# Fitting a nanobody to a UPF0033 domain

The site on this UPF0033 domain-containing protein from Gammaproteobacteria poses a mixed chemical problem. A loop and neighbouring helices expose proline, leucine and methionine alongside charges of both signs, so a binder has to cover greasy surface while compensating any polar group it strips of water.

Target sequence: MSEIPSKIELDARGLSCPMPLLKLKQQLNCMQIGQWIEVKTTDPGSLRDFAAFTAMVGHIIHEQSEQDNEYLFIIEKRV

Starting nanobody: EVQLVESGGRLVRTGGSLRLSCAASGFTDDNYAIGWFRQAPGKEREVVAAISVSRGSPWHADFVKGRFTISRDNAKNTVYLQMNSLKPEDTAVYYCAAEDLFDEKVSEDFDYWGQGTQVTVSS

In silico complex, binder last:
Amino acid sequence: MSEIPSKIELDARGLSCPMPLLKLKQQLNCMQIGQWIEVKTTDPGSLRDFAAFTAMVGHIIHEQSEQDNEYLFIIEKRV
Amino acid sequence: EVQLVESGGRLVRTGGSLRLSCAASGFTDDNYAIGWFRQAPGKEREVVAAISVSRGSPWHADFVKGRFTISRDNAKNTVYLQMNSLKPEDTAVYYCAAEDLFDEKVSEDFDYWGQGTQVTVSS
């Protein structure tokens, strides 16, 4: 039986580009491979930035959604 | 080779204005951010403003909003920090720094740093 990976939360709401991506990178550096992070943003630029970053580096976006002008990402550190 | 060269720091009076410049070279694409940091004597270095080069999106720390403006001249690969309504507490060495946004290597600080330029605000 495997346990659900621990989830770390990052609140990047109210920050404009490039700050949400920079904070995500800083947090990922403190994480272990296989850990998941939940990220909340309000700058729509985060949609492009997070997709480009994770695709280039090799992390996985498991979930991406929008509600009430906020964006939510669930990202797994893979490298 | 990435290089960042700051200029424009000098002595100004309270209420005055000053523009700092950061000339950037050696980047292979536009996927980086440039930020201005400052460090006053006896204090930790703090981020003042940052801009995404590819999108030109600026960000400013709350303690400088309304007074400082970061901008970029694409033709010259130069980033500016316009500082208005200067106060004695703005006295610090100001550093230009750059971070490759899509690099897997991540640090608590930006990857590349200039040598700094002194800004002194007299009462």

All structures and effects on binding here are computed, not measured. Numbering is sequential along each chain and follows no antibody scheme, and mutations are always in the binder. At the start, CDR2 lies mainly against the target loop around Pro18, while CDR3 spreads over the helices.

## 1. Ala50 to Met, Trp59 to Val

On this prediction, Ala50 to Met with Trp59 to Val would make binding weaker. The original residues rest against the target's Pro18 and Met19, respectively, but the mutant cannot be placed reliably. Crowding at one position or lost surface at the other could be responsible.

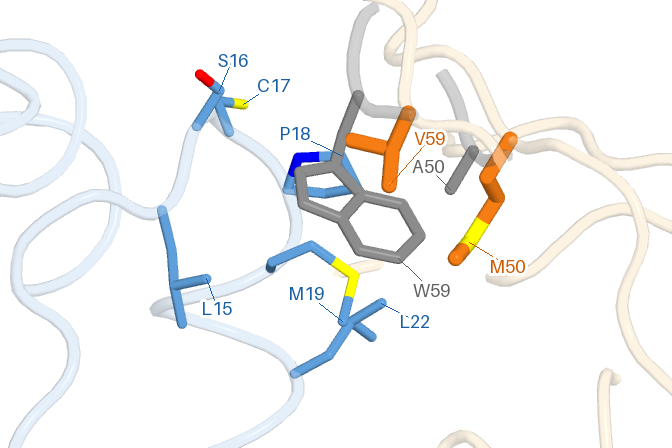
Ala50 to Met and Trp59 to Val by target Pro18 and Met19, with old side chains gray, new ones orange and target residues blue. Here and below, any dashes link polar atoms that lie close in one sampled model; a bond that most other predictions lack is treated as absent in the text.

## 2. Asp100 to Ala

If we introduce Asp100 to Ala, we expect roughly steady binding. This residue hydrogen-bonds to target Lys25 through its backbone, which alanine can also do. Binder Trp59 gains contact with target Leu15, but the starting design stays in place.

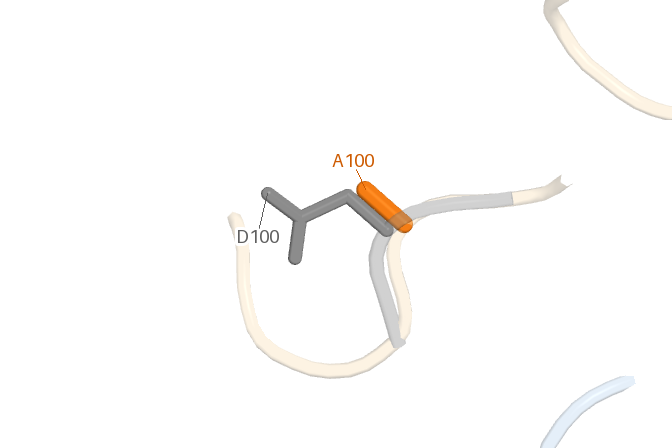
Asp100 to Ala, with no target residue near enough to draw.

## 3. Pro58 to Thr, Phe102 to Tyr

The computed call for Pro58 to Thr with Phe102 to Tyr is a gain in binding. Tyr102 keeps a ring against the target's Leu21, Ala52 and Phe53, gives up Met56, and hydrogen-bonds to Asp49. Thr58 retains the backbone bond to target Ser16, while binder Ser57 gains a bond to the backbone of target Cys17. Either mutation could contribute, and both enter the best design so far.

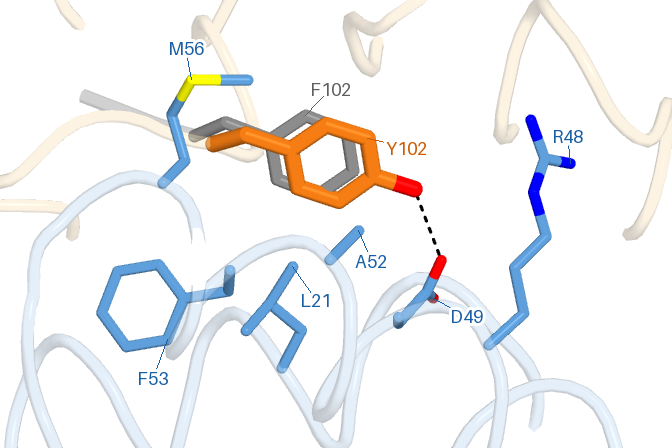
Phe102 to Tyr among target Leu21, Asp49, Ala52 and Phe53.

## 4. Tyr102 to Ser, Ser107 to Pro

Tyr102 to Ser with Ser107 to Pro weakens predicted binding. Ser102 loses the ring's packing and hydrogen bond, merely grazing target Met56 and Val57, while position 107 stays peripheral. Binder Leu101 and Asp103 also lose bonds to target Lys25, and new contacts elsewhere do not compensate. I suspect the missing ring, although proline could also distort the loop.

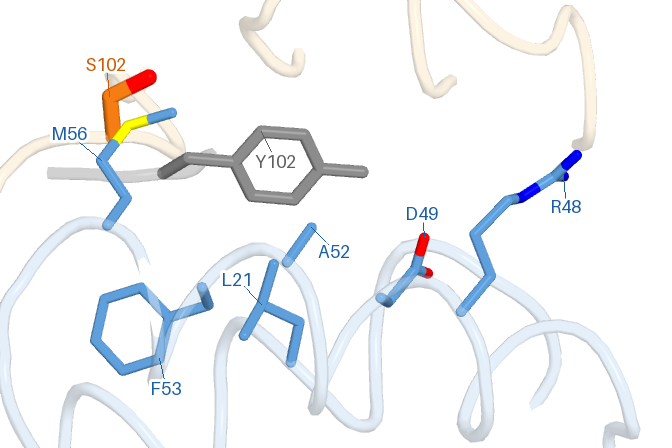
Tyr102 to Ser near target Leu21, Asp49 and Met56.

## 5. Tyr102 to Asp

Were the binder to take on Tyr102 to Asp, the expected result would be a loss of binding. Aspartate rests only against target Met56, and binder Leu101 and Asp103 again lose their bonds to target Lys25. A short carboxylate probably suits neither the hydrophobic patch nor the target's nearby Asp49.

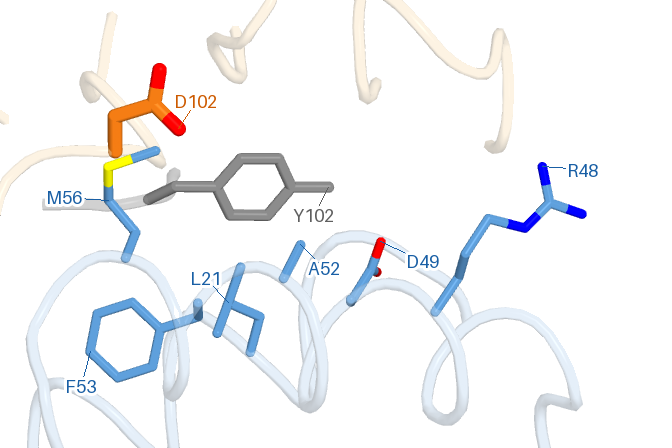
Tyr102 to Asp near target Asp49, Phe53 and Met56.

## 6. Ser54 to Tyr, Ser107 to Leu

As modelled, Ser54 to Tyr with Ser107 to Leu would make binding weaker. Tyr54 lies against target Arg48, which serine only brushes, and binder Arg55 is no longer near that like charge. Leu107 finds no consistent partner. These changes look harmless or helpful, so the contacts do not explain the loss.

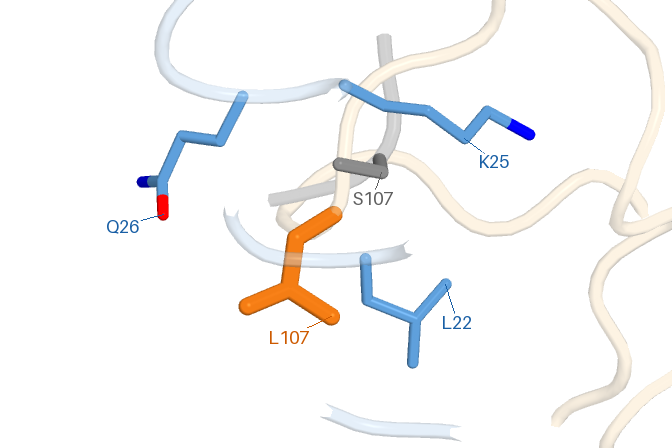
Ser107 to Leu near target Leu22, Lys25 and Gln26.

## 7. Trp59 to Phe

If we introduce Trp59 to Phe, we expect looser binding. Phenylalanine still meets target Met19 and also touches Leu15, so no missing partner accounts for it. Perhaps the larger indole covers these side chains more completely.

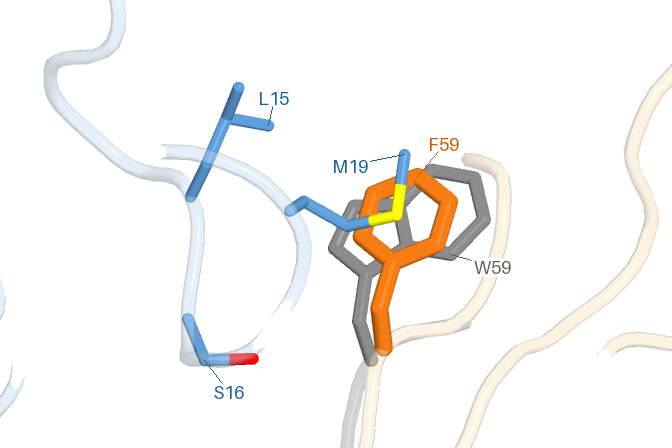
Trp59 to Phe beside target Leu15, Ser16 and Met19.

## 8. Ser107 to Thr

The prediction for Ser107 to Thr is essentially no change in binding. Both residues skim target Lys25 and Gln26, with threonine also brushing Asn29. The extra methyl group apparently buries too little to matter, and it is not kept.

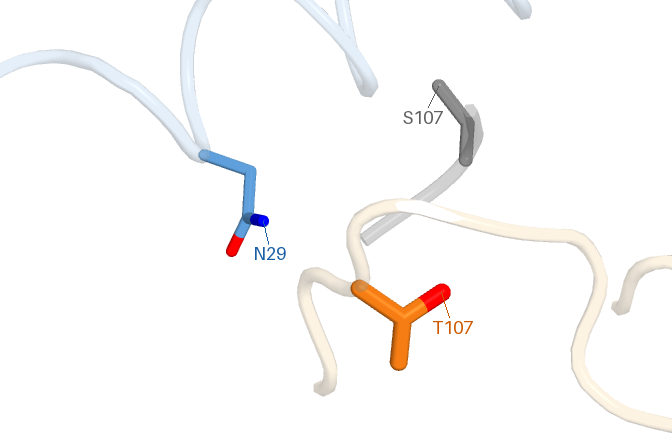
Ser107 to Thr near target Asn29, with the old binder laid onto the new pose.

## 9. Ser52 to His, Asp100 to Ala

Ser52 to His with Asp100 to Ala improves predicted binding. His52 keeps serine's contact with target Pro18 and reaches far enough to hydrogen-bond to target Asp49, which also gains a salt bridge from binder Arg55. Ala100 preserves the backbone bond to target Lys25. Since that mutation alone is neutral in the starting design, histidine is the likelier cause. Both join the best design so far.

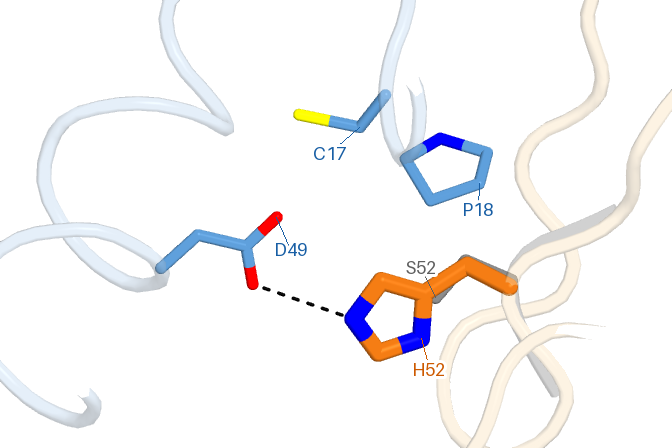
Ser52 to His beside target Cys17, Pro18 and Asp49.

## 10. Ile51 to Met, Glu108 to Thr

Were the binder to take on Ile51 to Met and Glu108 to Thr, computed binding would stay about the same. Before and after, these positions only graze target Pro18 and Gln26, respectively. Binder His52 adds contact with target Cys17, but neither mutation is carried forward.

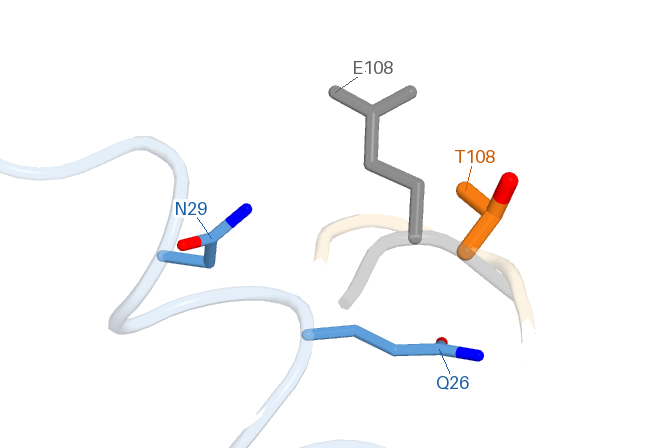
Glu108 to Thr near target Gln26 and Asn29.

## 11. Thr58 to Pro

On this prediction, reverting Thr58 to Pro would make binding weaker. The backbone bond to target Ser16 survives, but binder Trp59 loses contact with target Leu15. Proline's constrained backbone may keep the neighbouring indole from settling as well.

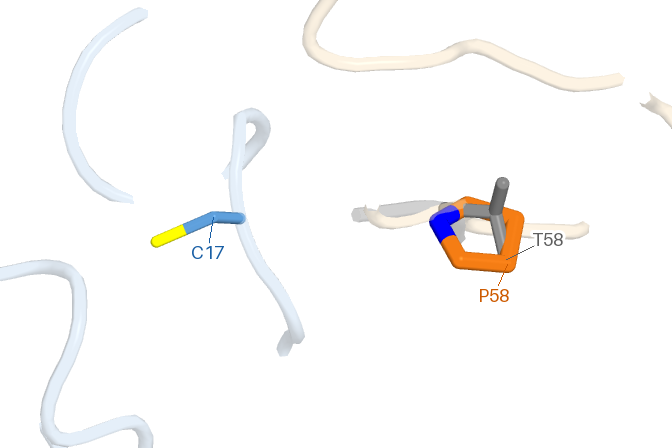
Thr58 to Pro near target Cys17.

## 12. Tyr102 to Gly, Phe110 to Val

With Tyr102 to Gly and Phe110 to Val, we expect much looser binding. One mutation removes the ring that now spans target Leu21, Asp49, Ala52, Phe53 and Met56, and the other removes the ring covering target Leu22. No dependable complex emerges, plausibly because CDR3 loses two anchors at once.

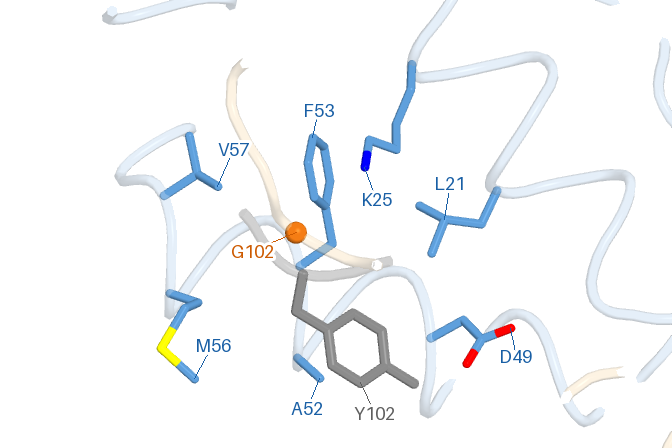
Tyr102 to Gly, laid onto the earlier design's pose, near target Leu21, Asp49 and Phe53.

## 13. Tyr102 to Phe

The computed call for Tyr102 to Phe is a loss of binding. Phenylalanine keeps the contacts with target Leu21, Ala52, Phe53 and Met56 but no longer engages Asp49. Only a hydroxyl distinguishes the side chains, which argues that its hydrogen bond contributes.

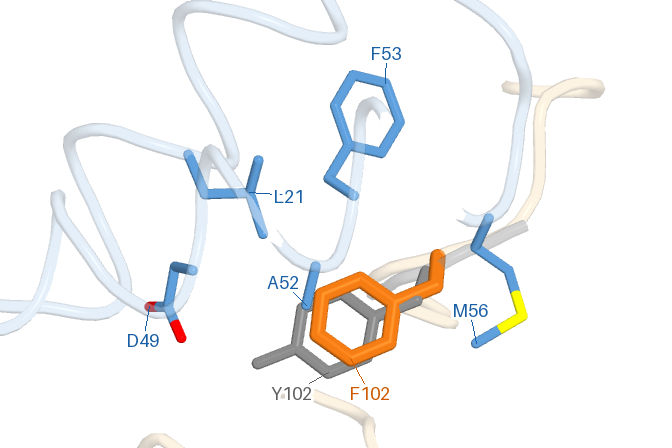
Tyr102 to Phe among target Leu21, Asp49, Phe53 and Met56.

## 14. Ser57 to Arg, Glu99 to Arg

Ser57 to Arg with Glu99 to Arg greatly weakens predicted binding and leaves the binder's placement uncertain. Ser57 ordinarily bonds to the backbone of target Cys17, where arginine may not fit. Glu99 rests on target Leu22 and pairs with target Lys25, so reversing its charge could turn attraction into repulsion. This mutant cannot separate the two.

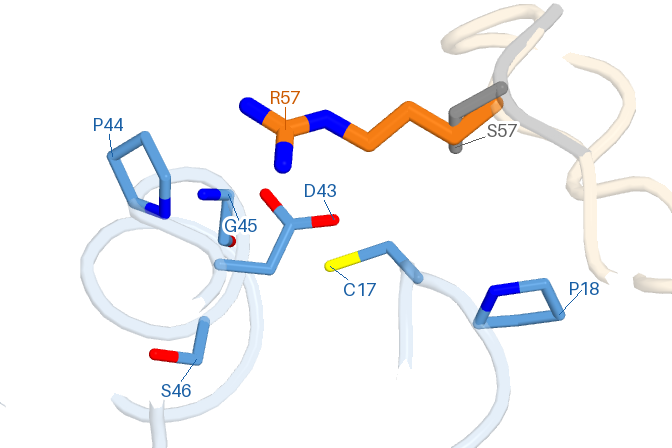
Ser57 to Arg, laid onto the earlier design's pose, near target Cys17, Pro18 and Gly45.

## 15. Asp103 to Glu

Were the binder to take on Asp103 to Glu, modelled binding would improve. The salt bridge to target Lys25 gives way to a backbone hydrogen bond. Binder Lys105 settles against target Lys25 and Gln26, and binder His52 against target Cys17, while binder Val106 leaves target Asn29. The benefit may therefore come from the loop reseating. This becomes the best design so far.

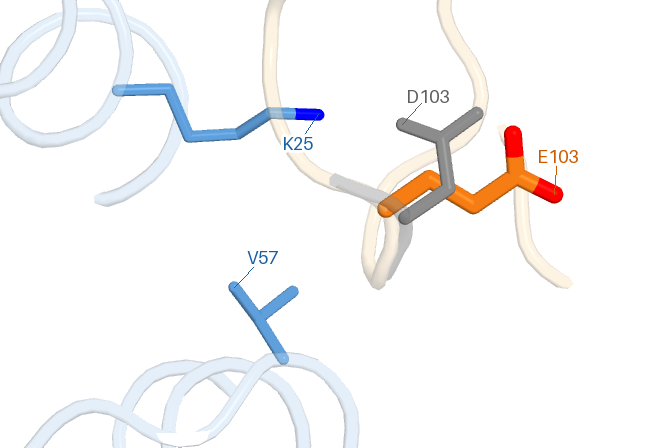
Asp103 to Glu near target Lys25 and Val57.

## 16. Thr58 to Pro, Phe110 to Ala

As modelled, Thr58 to Pro with Phe110 to Ala would make binding far weaker, with no trustworthy arrangement of the complex. Proline alone is unfavourable in mutant 11 despite keeping its bond to target Ser16. The steeper drop here suggests an added cost from uncovering target Leu22.

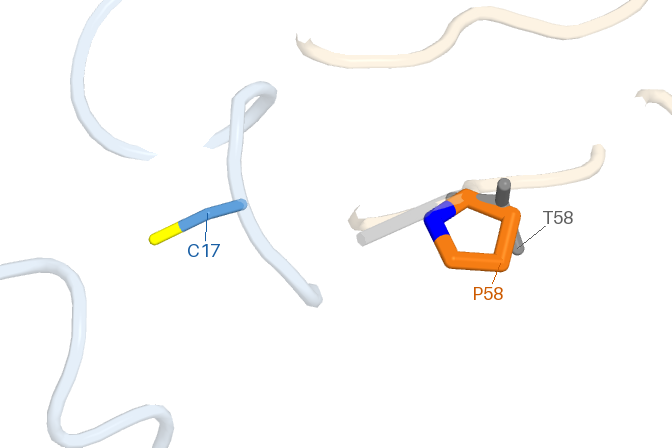
Thr58 to Pro, laid onto the earlier design's pose, near target Cys17.

## 17. Trp59 to Leu, Lys105 to Leu

If we introduce Trp59 to Leu and Lys105 to Leu, we expect much looser binding. Beforehand, Trp59 covers target Leu15 and Met19, and Lys105 lies along target Lys25, Gln26 and Asn29. Leucine may be too small for the first site and too greasy for the second, but the mutant's structure is too uncertain to tell.

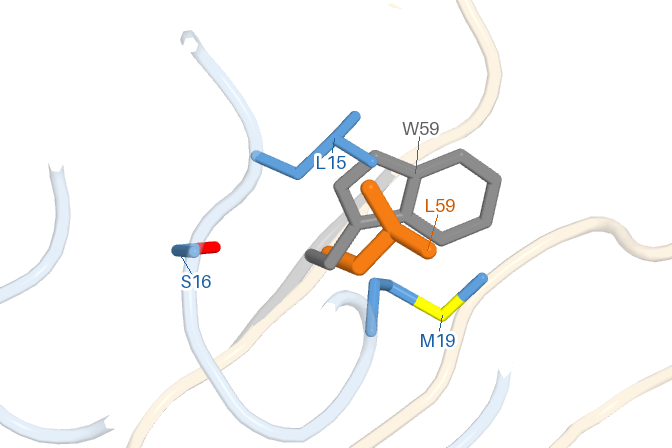
Trp59 to Leu, laid onto the earlier design's pose, beside target Leu15 and Met19.

## What this target wants

The best design overall is mutant 15, predicted to bind far better than the start through a confidently modelled interface. It carries Ser52 to His, Pro58 to Thr, Asp100 to Ala, Phe102 to Tyr and Asp103 to Glu.

Final sequence: EVQLVESGGRLVRTGGSLRLSCAASGFTDDNYAIGWFRQAPGKEREVVAAIHVSRGSTWHADFVKGRFTISRDNAKNTVYLQMNSLKPEDTAVYYCAAEALYEEKVSEDFDYWGQGTQVTVSS

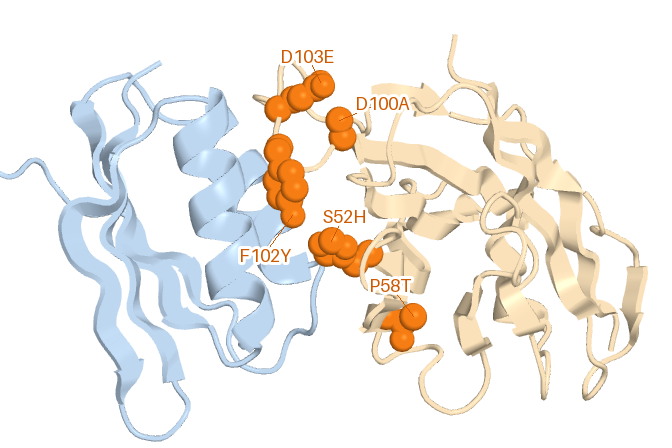
The final complex, with the target pale blue, the binder pale orange and side chains that differ from the start as orange spheres.

The predictions favour aromatic cover for the target's hydrophobic patches: binder Tyr102 over target Leu21 and Phe53, binder Trp59 over target Leu15 and Met19, and probably binder Phe110 over target Leu22, although Phe110 is only changed in double mutants. They also favour polar partners for target Asp49, supplied by the binder's Tyr102, His52 and Arg55. Around target Lys25, the preferred binder has glutamate at 99 for a salt bridge and at 103 within a run of backbone hydrogen bonds.

Binder positions 51, 100 and 108 tolerate the substitutions tried, and 107 accepts threonine. The predictions argue against proline at 58, a smaller side chain at 59, and losing either the ring or the hydroxyl at 102. On the less direct evidence of paired mutations, they also discourage bulk at 50 or 57, a positive charge at 99, leucine at 105 and a small residue at 110.